The target is a GNAT family N-acetyltransferase from Pseudomonadota.

Target sequence: MTIGVRPATDADRPVLRALFLHARRVTFDWLPAEQFHPGDFDAQTRGERILVAEDEAGAVTGFVSVWEPDAFIHHLFVAQERQREGIGHALLCAAGWPREPLRLKCLVRNERALAFYRAHGFAEAGRGSTDDGEYVLLESGHV

Starting antibody Fv, with heavy (HC) and light (LC) chains each numbered sequentially: VH: EVQLVESGGNLVQPGGSLRLSCEVSGFTIKGKLMSWVRQAPGQGLEWLSIIVRPSVILYAESVKDRFTISRPDSKNTLYLQMNSLRAEDTGTYFCARHELSDKYWRDVWGQGTTVTVSS VL: DIQMTQSPSSLSASVGDRVTITCQASQDIGSYLNWYQQKPGKAPKLLIYGASKLATGVSSKFSGSGSGTHFTLTISSLQPEDIATYYCQQYFTLSLSFGGGTKVEIK

Modelled complex:
């Protein structure tokens, strides 16, 4: 199994918009599907470093978006049919895990994502609320 | 060497169903952006559906809930299941593969298959 | 859904004329725009992608310009083989909507 991770290009963006929209609607199924829009990808990744995972055929299978000044993972999504293939791990490594400390917010209701980050040594560093719901702040790199 | 061939177009009554096939040769369909586009007689092109990922499929509002695109992993064939057909669904149906990068856009199109919906 | 409006719907021009076709998007689509040529009974042929980039094997007589919501296809010197219908298509979203088309004929 080969998981390639590379920087995103402008040509990837139509696919990334579709993946992001679909993934959020499926993952956050307690929220109205109508609150997620195709343009959200561009707005929510502005100024961020975007890395894409691709398979042997060159198909984009996931991405990670990082706000580098704070080492903050803003988004990490894997195509639903490609879950449990190590793609999330590959994207996390490309973002700097475990060598660099990383931070992120994860909605409390997103139990699968919480389990993933905890398995990678992320620990709760705080809590808050957004329009999308209650979240936990997670951090890696505790010594 | 790269080729797409549509089939399954036929005459059908309103309310009927039809399944279109798009067989591909010269490349593996898995992982490719594949779409269906139709053209009514004397009219313009209308995008209908695209399969982005097995789990990520988009439809035009005009066919949503009536048409289903599929791409079985074990076959090198794209399908369009069309239900509850109407007179306005009459036209030529094309399948297409889209391959995008910053340096190029490569399309491959079939020659189309004709669907006629009339009583 | 992004709607694409082309103008004119048809035009007639003389051999050697410079022809301009326009396309307007219902929202900002950046440069995510294709131009296609379609001759009767044939599948569409890609001419321009990314609003201004020439597709492989396409004559440089075709050129595209614009970004955002307004786009232009130009044919620098119309010839009989350019008789066709021309379509714009947005790909900002993968709901790959087409414009209504512009039929180009020779006087």
């Amino acid at each position: 199994m080969t998981i390639g991770v590379r920087p995103a290009t402008d040509a990837d963006r139509p696919v990334l918009r579709a993946l992001f929209l679909h993934a959020r609607r499926v993952t956050f199924d307690w929220l109205p599907a109508e609150q997620f829009h195709p343009g959200d990808f561009d707005a929510q990744t502005r100024g961020e470093r975007i890395l894409v995972a691709e398979d042997e055929a060159g198909a984009v299978t996931g991405f990670v978006s990082v706000w580098e000044p704070d080492a903050f993972i803003h988004h990490l999504f894997v195509a639903q049919e490609r879950q449990r293939e190590g793609i999330g791990h590959a994207l996390l490594c490309a973002a700097g895990w475990p060598r660099e400390p990383l931070r992120l917010k994860c909605l409390v209701r997103n139990e699968r994502a919480l389990a993933f980050y905890r398995a990678h040594g992320f620990a709760e560093a705080g809590r808050g609320s957004t329009d999308d719901g209650e979240y936990v702040l997670l951090e890696s790199g505790h010594v | 060497e790269v080729q797409l061939v549509e089939s399954g177009g036929n005459l059908v009554q309103p309310g009927g169903s039809l399944r279109l096939s798009c067989e591909v040769s010269g490349f593996t369909i898995k992982g490719k952006l594949m779409s269906w586009v139709r053209q009514a007689p004397g009219q313009g092109l209308e995008w209908l559906s695209i399969i982005v990922r097995p789990s990520v499929i988009l439809y035009a509002e005009s066919v949503k809930d009536r048409f289903t695109i599929s791409r079985p992993d074990s076959k090198n064939t794209l399908y369009l299941q069309m239900n509850s057909l109407r007179a306005e669904d009459t036209g030529t149906y094309f399948c297409a593969r889209h391959e995008l990068s910053d340096k190029y856009w490569r399309d491959v199109w079939g020659q189309g298959t004709t669907v006629t919906v009339s009583s | 859904d992004i709607q694409m409006t082309q103008s004119p719907s048809s035009l007639s021009a003389s051999v050697g004329d410079r022809v301009t076709i326009t396309c307007q998007a219902s929202q900002d689509i950046g440069s995510y725009l294709n131009w296609y040529q379609q001759k009767p009974g044939k599948a569409p042929k890609l001419l321009i992608y990314g609003a201004s980039k020439l597709a492989t094997g396409v004559s440089s007589k075709f050129s595209g310009s614009g970004s955002g919501t307004h786009f232009t296809l130009t044919i620098s010197s119309l010839q009989p083989e350019d008789i066709a219908t021309y379509y714009c298509q947005q790909y900002f979203t993968l709901s790959l909507s087409f414009g209504g088309g512009t039929k180009v004929e020779i006087k």

All structures and binding effects described here are computed predictions, not measurements.

Problem 1. HC S101 grazes target A11, while LC Y32 hydrogen-bonds to the backbone of target D10 and rests against P14 and R17. Could HC S101K/LC Y32R boost predicted affinity?

Solution. No, it likely reduces binding sharply, and no reliable pose emerges. Both changes add a long, positive side chain, and this mutant cannot separate their effects. The starting antibody remains the working design.

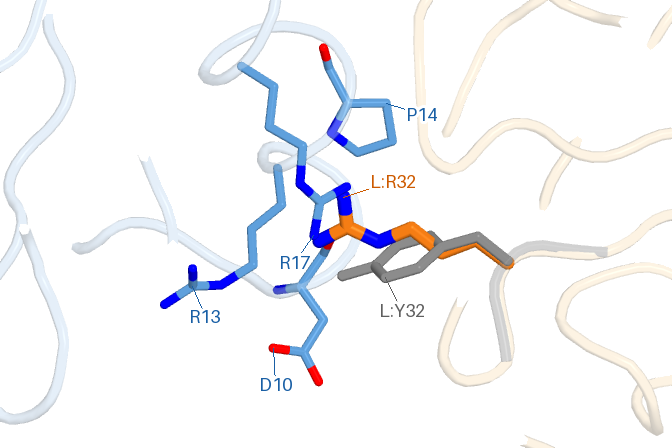
LC Y32R is overlaid on the starting pose near target D10, R13, P14 and R17, with the old side chain gray, the new one orange and target residues blue. Dashes in these pictures mark polar contacts in a single prediction; the text counts only contacts that most of the models share.

Problem 2. In what direction, if any, would HC S101K alone, replacing the serine that grazes target A11, move predicted binding?

Solution. Steeply downward. The lysine is enough to leave the pose uncertain, perhaps because this part of CDR-H3 cannot accommodate its length or charge.

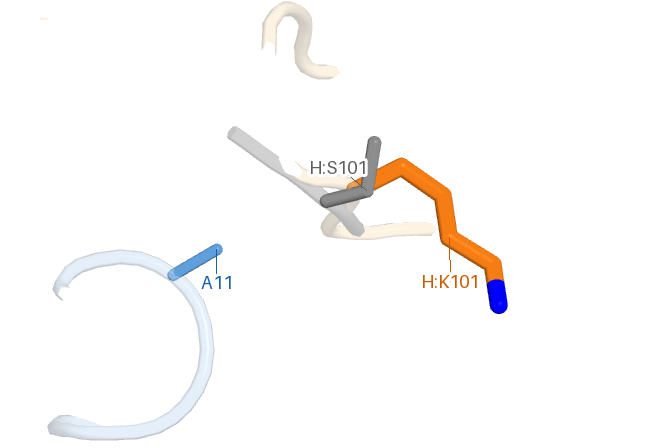
HC S101K is shown beside target A11.

Problem 3. HC V56 sits against target A18 and H22, and HC D102 hydrogen-bonds to the backbone of target A11. Does HC V56F/D102E make the modelled antibody bind better?

Solution. No, it is predicted to bind far worse, with no dependable placement. The ring may crowd the target helix, or the longer acid may misplace the hydrogen bond.

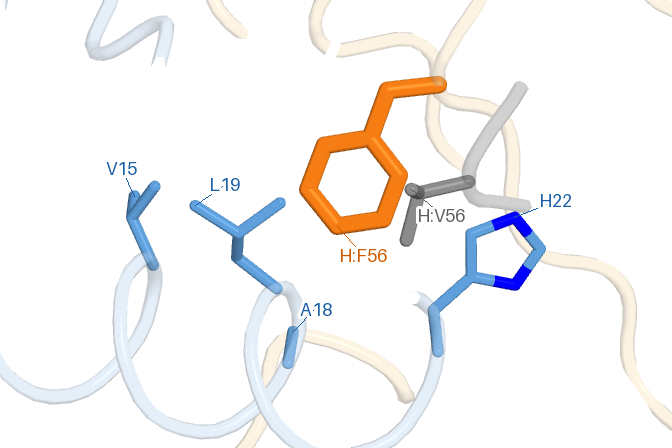
HC V56F is shown with target V15, A18, L19 and H22.

Problem 4. LC Y32 bonds to the backbone of target D10 and lies against P14 and R17, while LC L94 covers target P14 and V15. Could LC Y32F/L94P strengthen predicted binding?

Solution. No, it likely weakens binding greatly, and the pose is unresolved. Phenylalanine lacks tyrosine's hydrogen-bonding hydroxyl, and proline may distort CDR-L3. Either could be responsible.

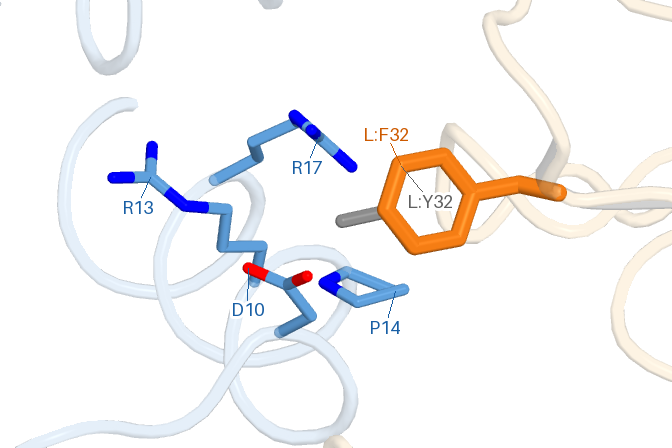
LC Y32F is overlaid on the earlier pose near target D10, R13, P14 and R17.

Problem 5. Which way, if at all, would predicted binding move with HC V56Y, which replaces the valine touching target A18 and H22?

Solution. Far downward. This single change leaves no trustworthy pose, suggesting that a large, rigid ring fits poorly against this stretch of helix.

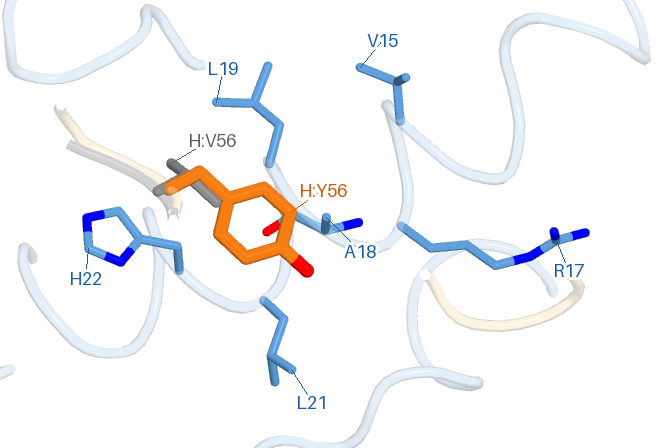
HC V56Y is overlaid on the earlier pose near target A18, L19 and H22.

Problem 6. LC F92 leans on target R17 and hydrogen-bonds to it through its own backbone. LC L94 touches target P14 and V15. Does LC F92M/L94T improve modelled binding?

Solution. No, predicted binding is much worse, and the antibody cannot be placed with confidence. Trading a flat ring for a flexible chain, and leucine for a smaller polar residue, may erode CDR-L3's nonpolar contact with the helix.

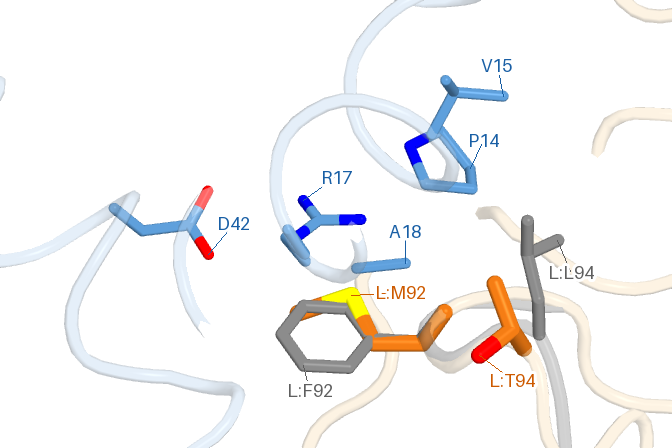
LC F92M/L94T is overlaid on the earlier pose near target P14, V15, R17 and A18.

Problem 7. HC S55 hydrogen-bonds to target E81 and, through its backbone, to target H22. HC V56 contacts target A18 and H22. Could HC S55N/V56Y raise predicted affinity?

Solution. No, affinity likely falls a long way, with no credible pose. HC V56Y does this by itself, so the mutant says little about the asparagine.

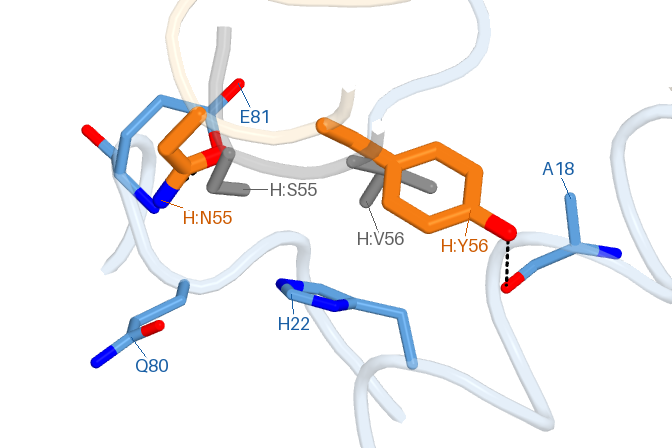
HC S55N/V56Y is shown with target A18, H22, Q80 and E81.

Problem 8. In CDR-H1, HC K32 brushes target A57 and HC L33 rests on target V15. In what direction, if any, would HC K32S/L33F shift computed binding?

Solution. Sharply downward. No firm pose is available to explain why. Phenylalanine might be too bulky beside target V15, or the loss of the lysine's charge might matter.

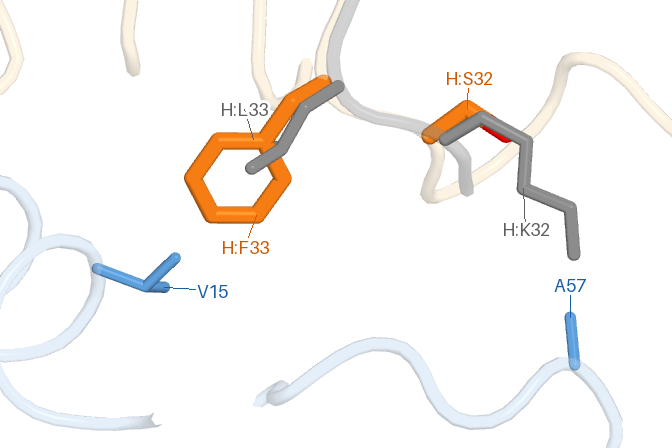
HC K32S/L33F is overlaid on the earlier pose near target V15 and A57.

Problem 9. Does HC V56L, lengthening the side chain that meets target A18 and H22, give better predicted binding?

Solution. No, it stays about the same. Leucine keeps both contacts and adds target L19, while HC R53 gains a hydrogen bond to the backbone of target V60. The site seems to tolerate a flexible aliphatic chain better than a ring, but the added contacts bring no clear benefit. The working design keeps its valine.

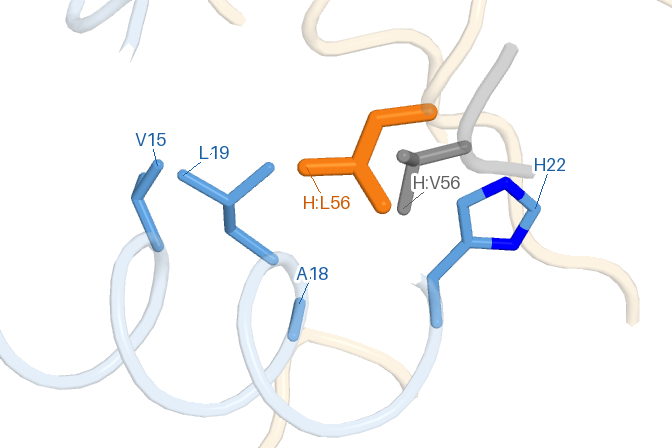
HC V56L is shown with target V15, A18, L19 and H22.

Problem 10. HC G31, in CDR-H1, makes only glancing contact with target A59. Could HC G31R boost modelled affinity?

Solution. No, it likely cuts binding severely, leaving the pose in doubt. Although acidic target residues lie nearby, the position may need glycine's small size or backbone freedom.

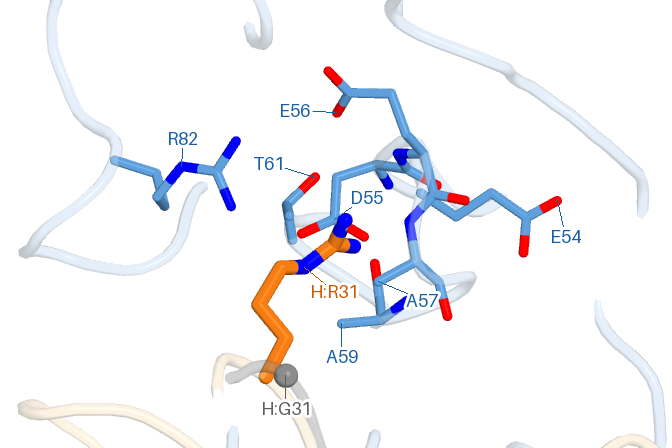
HC G31R is overlaid on the earlier pose near target E54, D55, E56, A59 and R82.

Problem 11. HC L100, in CDR-H3, only just reaches target A11. Which way, if at all, would HC L100W move predicted binding?

Solution. Upward. Tryptophan lies against target A11 and P14 and hydrogen-bonds to the A11 backbone. Its broad indole probably covers surface that leucine leaves open, and it carries an NH that can donate a hydrogen bond. This mutant becomes the working design.

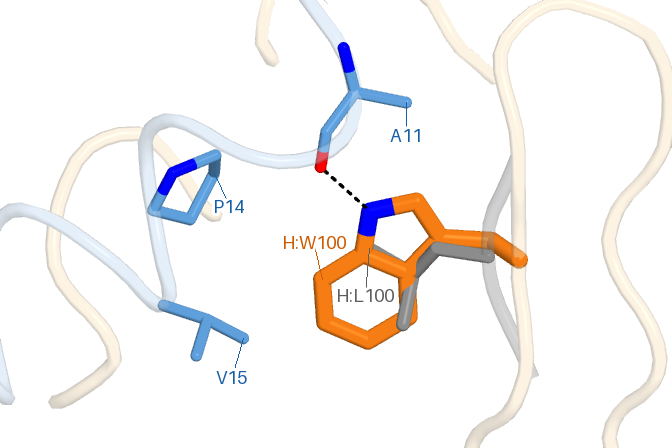
HC L100W is shown with target A11, P14 and V15.

Problem 12. HC R53 touches target L19, forms a salt bridge with E81 and sits near the positive R82. LC Y32 bonds to the backbone of target D10 and covers P14 and R17. Does HC R53S/LC Y32R improve computed binding?

Solution. No, the mutant is predicted to bind worse. HC S53 hydrogen-bonds to target E81. LC R32 keeps the bond to target D10 but loses the ring's packing and brings positive charge near target R17. LC Y91 and T93 also lose their respective contacts with target P14 and P38. Repulsion and looser packing are plausible causes, though the serine may contribute.

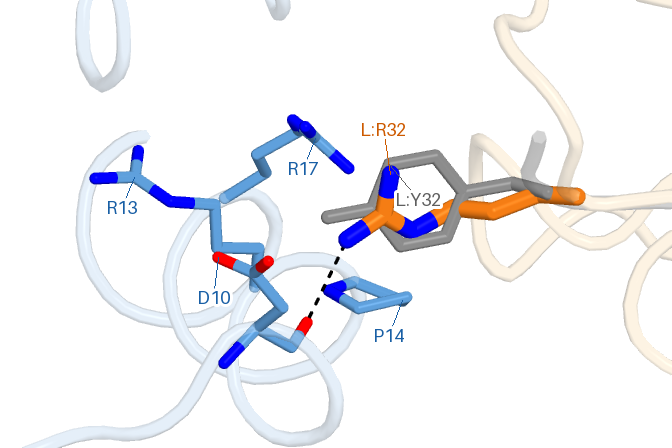
LC Y32R is shown with target D10, R13, P14 and R17.

Problem 13. LC Y32 contacts target D10, P14 and R17, and LC Y91 also rests on target P14. Could LC Y32E/Y91W tighten predicted binding?

Solution. No, binding likely becomes far weaker, with no reliable pose. Glutamate could in principle pair with target R17, but it gives up the ring, and tryptophan may overfill the space beside target P14.

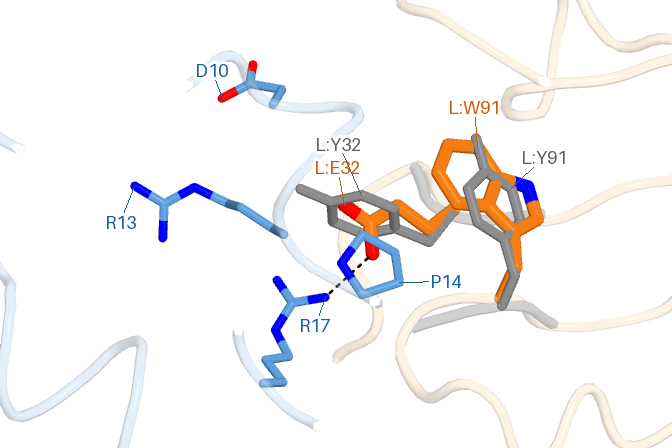
LC Y32E/Y91W is shown with target D10, R13, P14 and R17.

Problem 14. HC V56 meets target A18 and H22, while LC Y91 meets target P14. In what direction, if any, would HC V56D/LC Y91N move modelled binding?

Solution. Downward. The antibody adopts a different pose, with HC D56 near the like-charged target D12 and LC N91 just brushing target R17. Putting small polar residues at two packing positions probably removes support for the original arrangement.

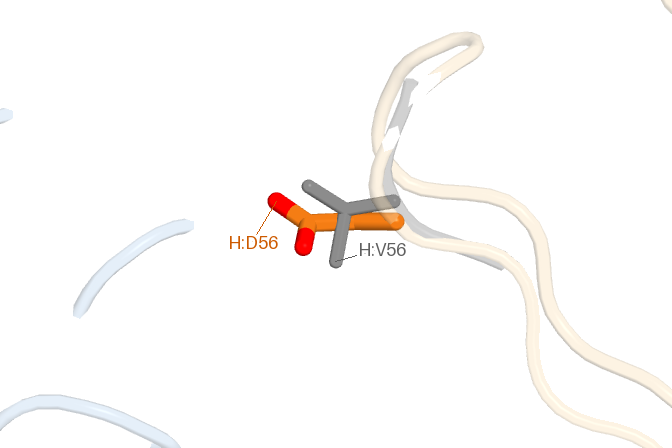
HC V56D is shown with the earlier binder laid onto the mutant's pose and no target residue near enough to draw.

Problem 15. HC V56 still contacts target A18 and H22, and LC T93 touches target P38. Does HC V56L/LC T93S make the modelled antibody bind better?

Solution. Yes, predicted binding goes up. HC L56 adds target L19, and LC S93 stays against target P38. Elsewhere, LC L94 gains target A18 while HC L33 loses target V15. HC V56L alone is neutral in the starting antibody, so the gain may come from the serine, the pair, or their combination with HC W100. Both changes join the working design.

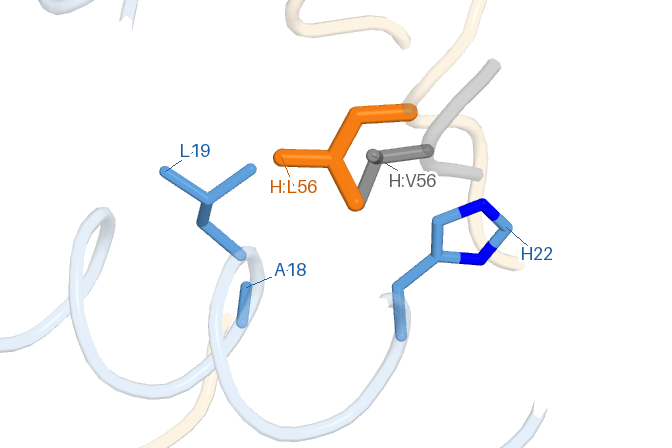
HC V56L is shown with target A18, L19 and H22.

Problem 16. HC P54 now only skims target E81, while LC Y32 retains its contacts with target D10, P14 and R17. Could HC P54S/LC Y32R increase predicted affinity?

Solution. No, it likely lowers affinity greatly, and the placement is uncertain. Serine may loosen CDR-H2, and arginine may be repelled by target R17. Every mutant carrying LC Y32R fares worse, but none tests it alone.

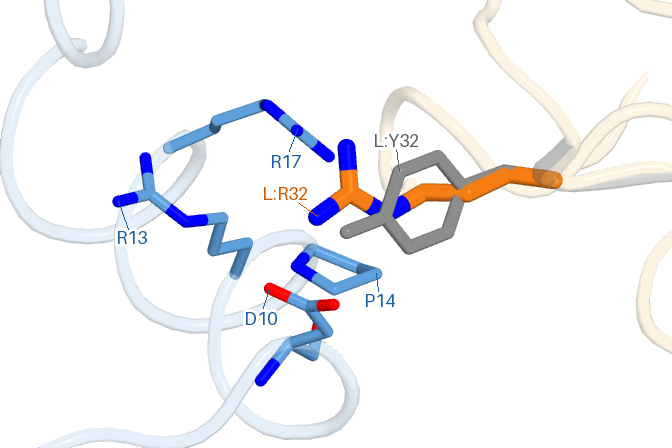
LC Y32R is overlaid on the earlier pose near target D10, R13, P14 and R17.

Problem 17. HC R53 lies against target E81, forms a salt bridge with it and bonds to the backbone of target V60. LC K53, in CDR-L2, has no consistent target contact. Which way, if at all, would HC R53T/LC K53N move predicted binding?

Solution. Upward. HC T53 hydrogen-bonds to target E81, and LC N53 still makes no lasting contact. With the salt bridge and the backbone bond gone, the contacts do not explain the gain, and neither change can take sole credit. Both enter the working design.

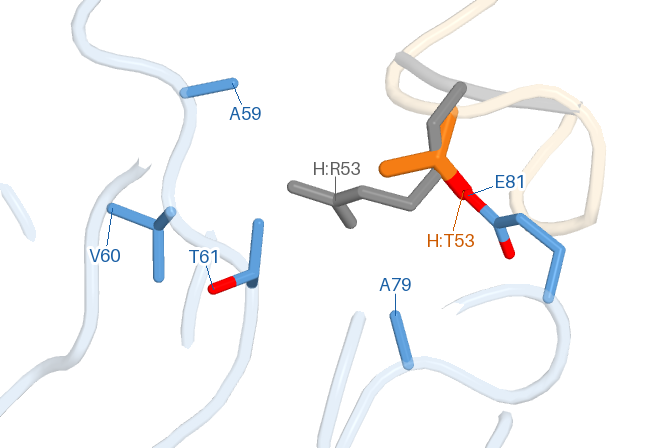
HC R53T is shown with target A59, V60, T61, A79 and E81.

The best design overall carries HC R53T/V56L/L100W and LC K53N/T93S. It has a confidently modelled interface and is predicted to bind far better than the starting antibody.

Final sequence: VH: EVQLVESGGNLVQPGGSLRLSCEVSGFTIKGKLMSWVRQAPGQGLEWLSIIVTPSLILYAESVKDRFTISRPDSKNTLYLQMNSLRAEDTGTYFCARHEWSDKYWRDVWGQGTTVTVSS VL: DIQMTQSPSSLSASVGDRVTITCQASQDIGSYLNWYQQKPGKAPKLLIYGASNLATGVSSKFSGSGSGTHFTLTISSLQPEDIATYYCQQYFSLSLSFGGGTKVEIK

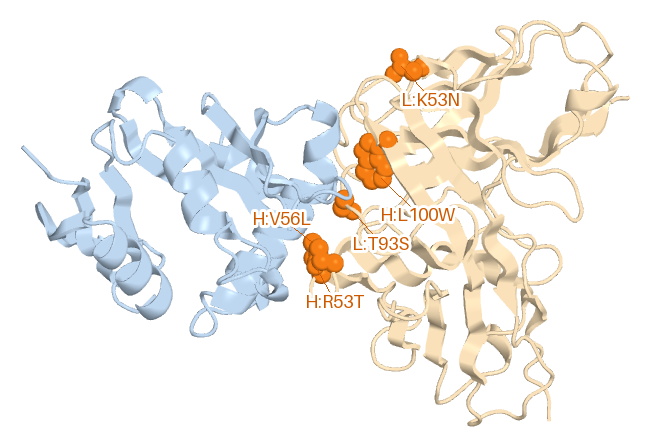
The whole final complex is shown with the target pale blue, the binder pale orange and the side chains that differ from the start as orange spheres.

The predictions favor a binder that covers the target's helical surface from D10 to H22 with aromatic and aliphatic side chains, secured by hydrogen bonds. At one end, HC W100 covers target A11 and P14 and joins HC D102 in bonding to the A11 backbone. This tryptophan is the only change shown to help by itself. Around target P14 and R17, the favored designs keep rings at LC Y32, Y91 and F92, with LC L94 against target P14, V15 and A18. The evidence for these four comes only from paired changes.

Farther along, target A18, L19 and H22 suit a medium-sized aliphatic residue, valine or leucine, at HC 56. Target E81 is met by the small polar side chains of HC T53 and S55, with HC P54 alongside, and a salt bridge there appears unnecessary.

The predictions argue most directly against tyrosine at HC 56, arginine at HC 31 and lysine at HC 101. Paired changes also cast doubt on phenylalanine or aspartate at HC 56 and on either charge at LC 32. A residue that hardly touches the target does not always have room to grow: a larger side chain helps at HC 100, while long positive ones hurt at HC 31 and 101.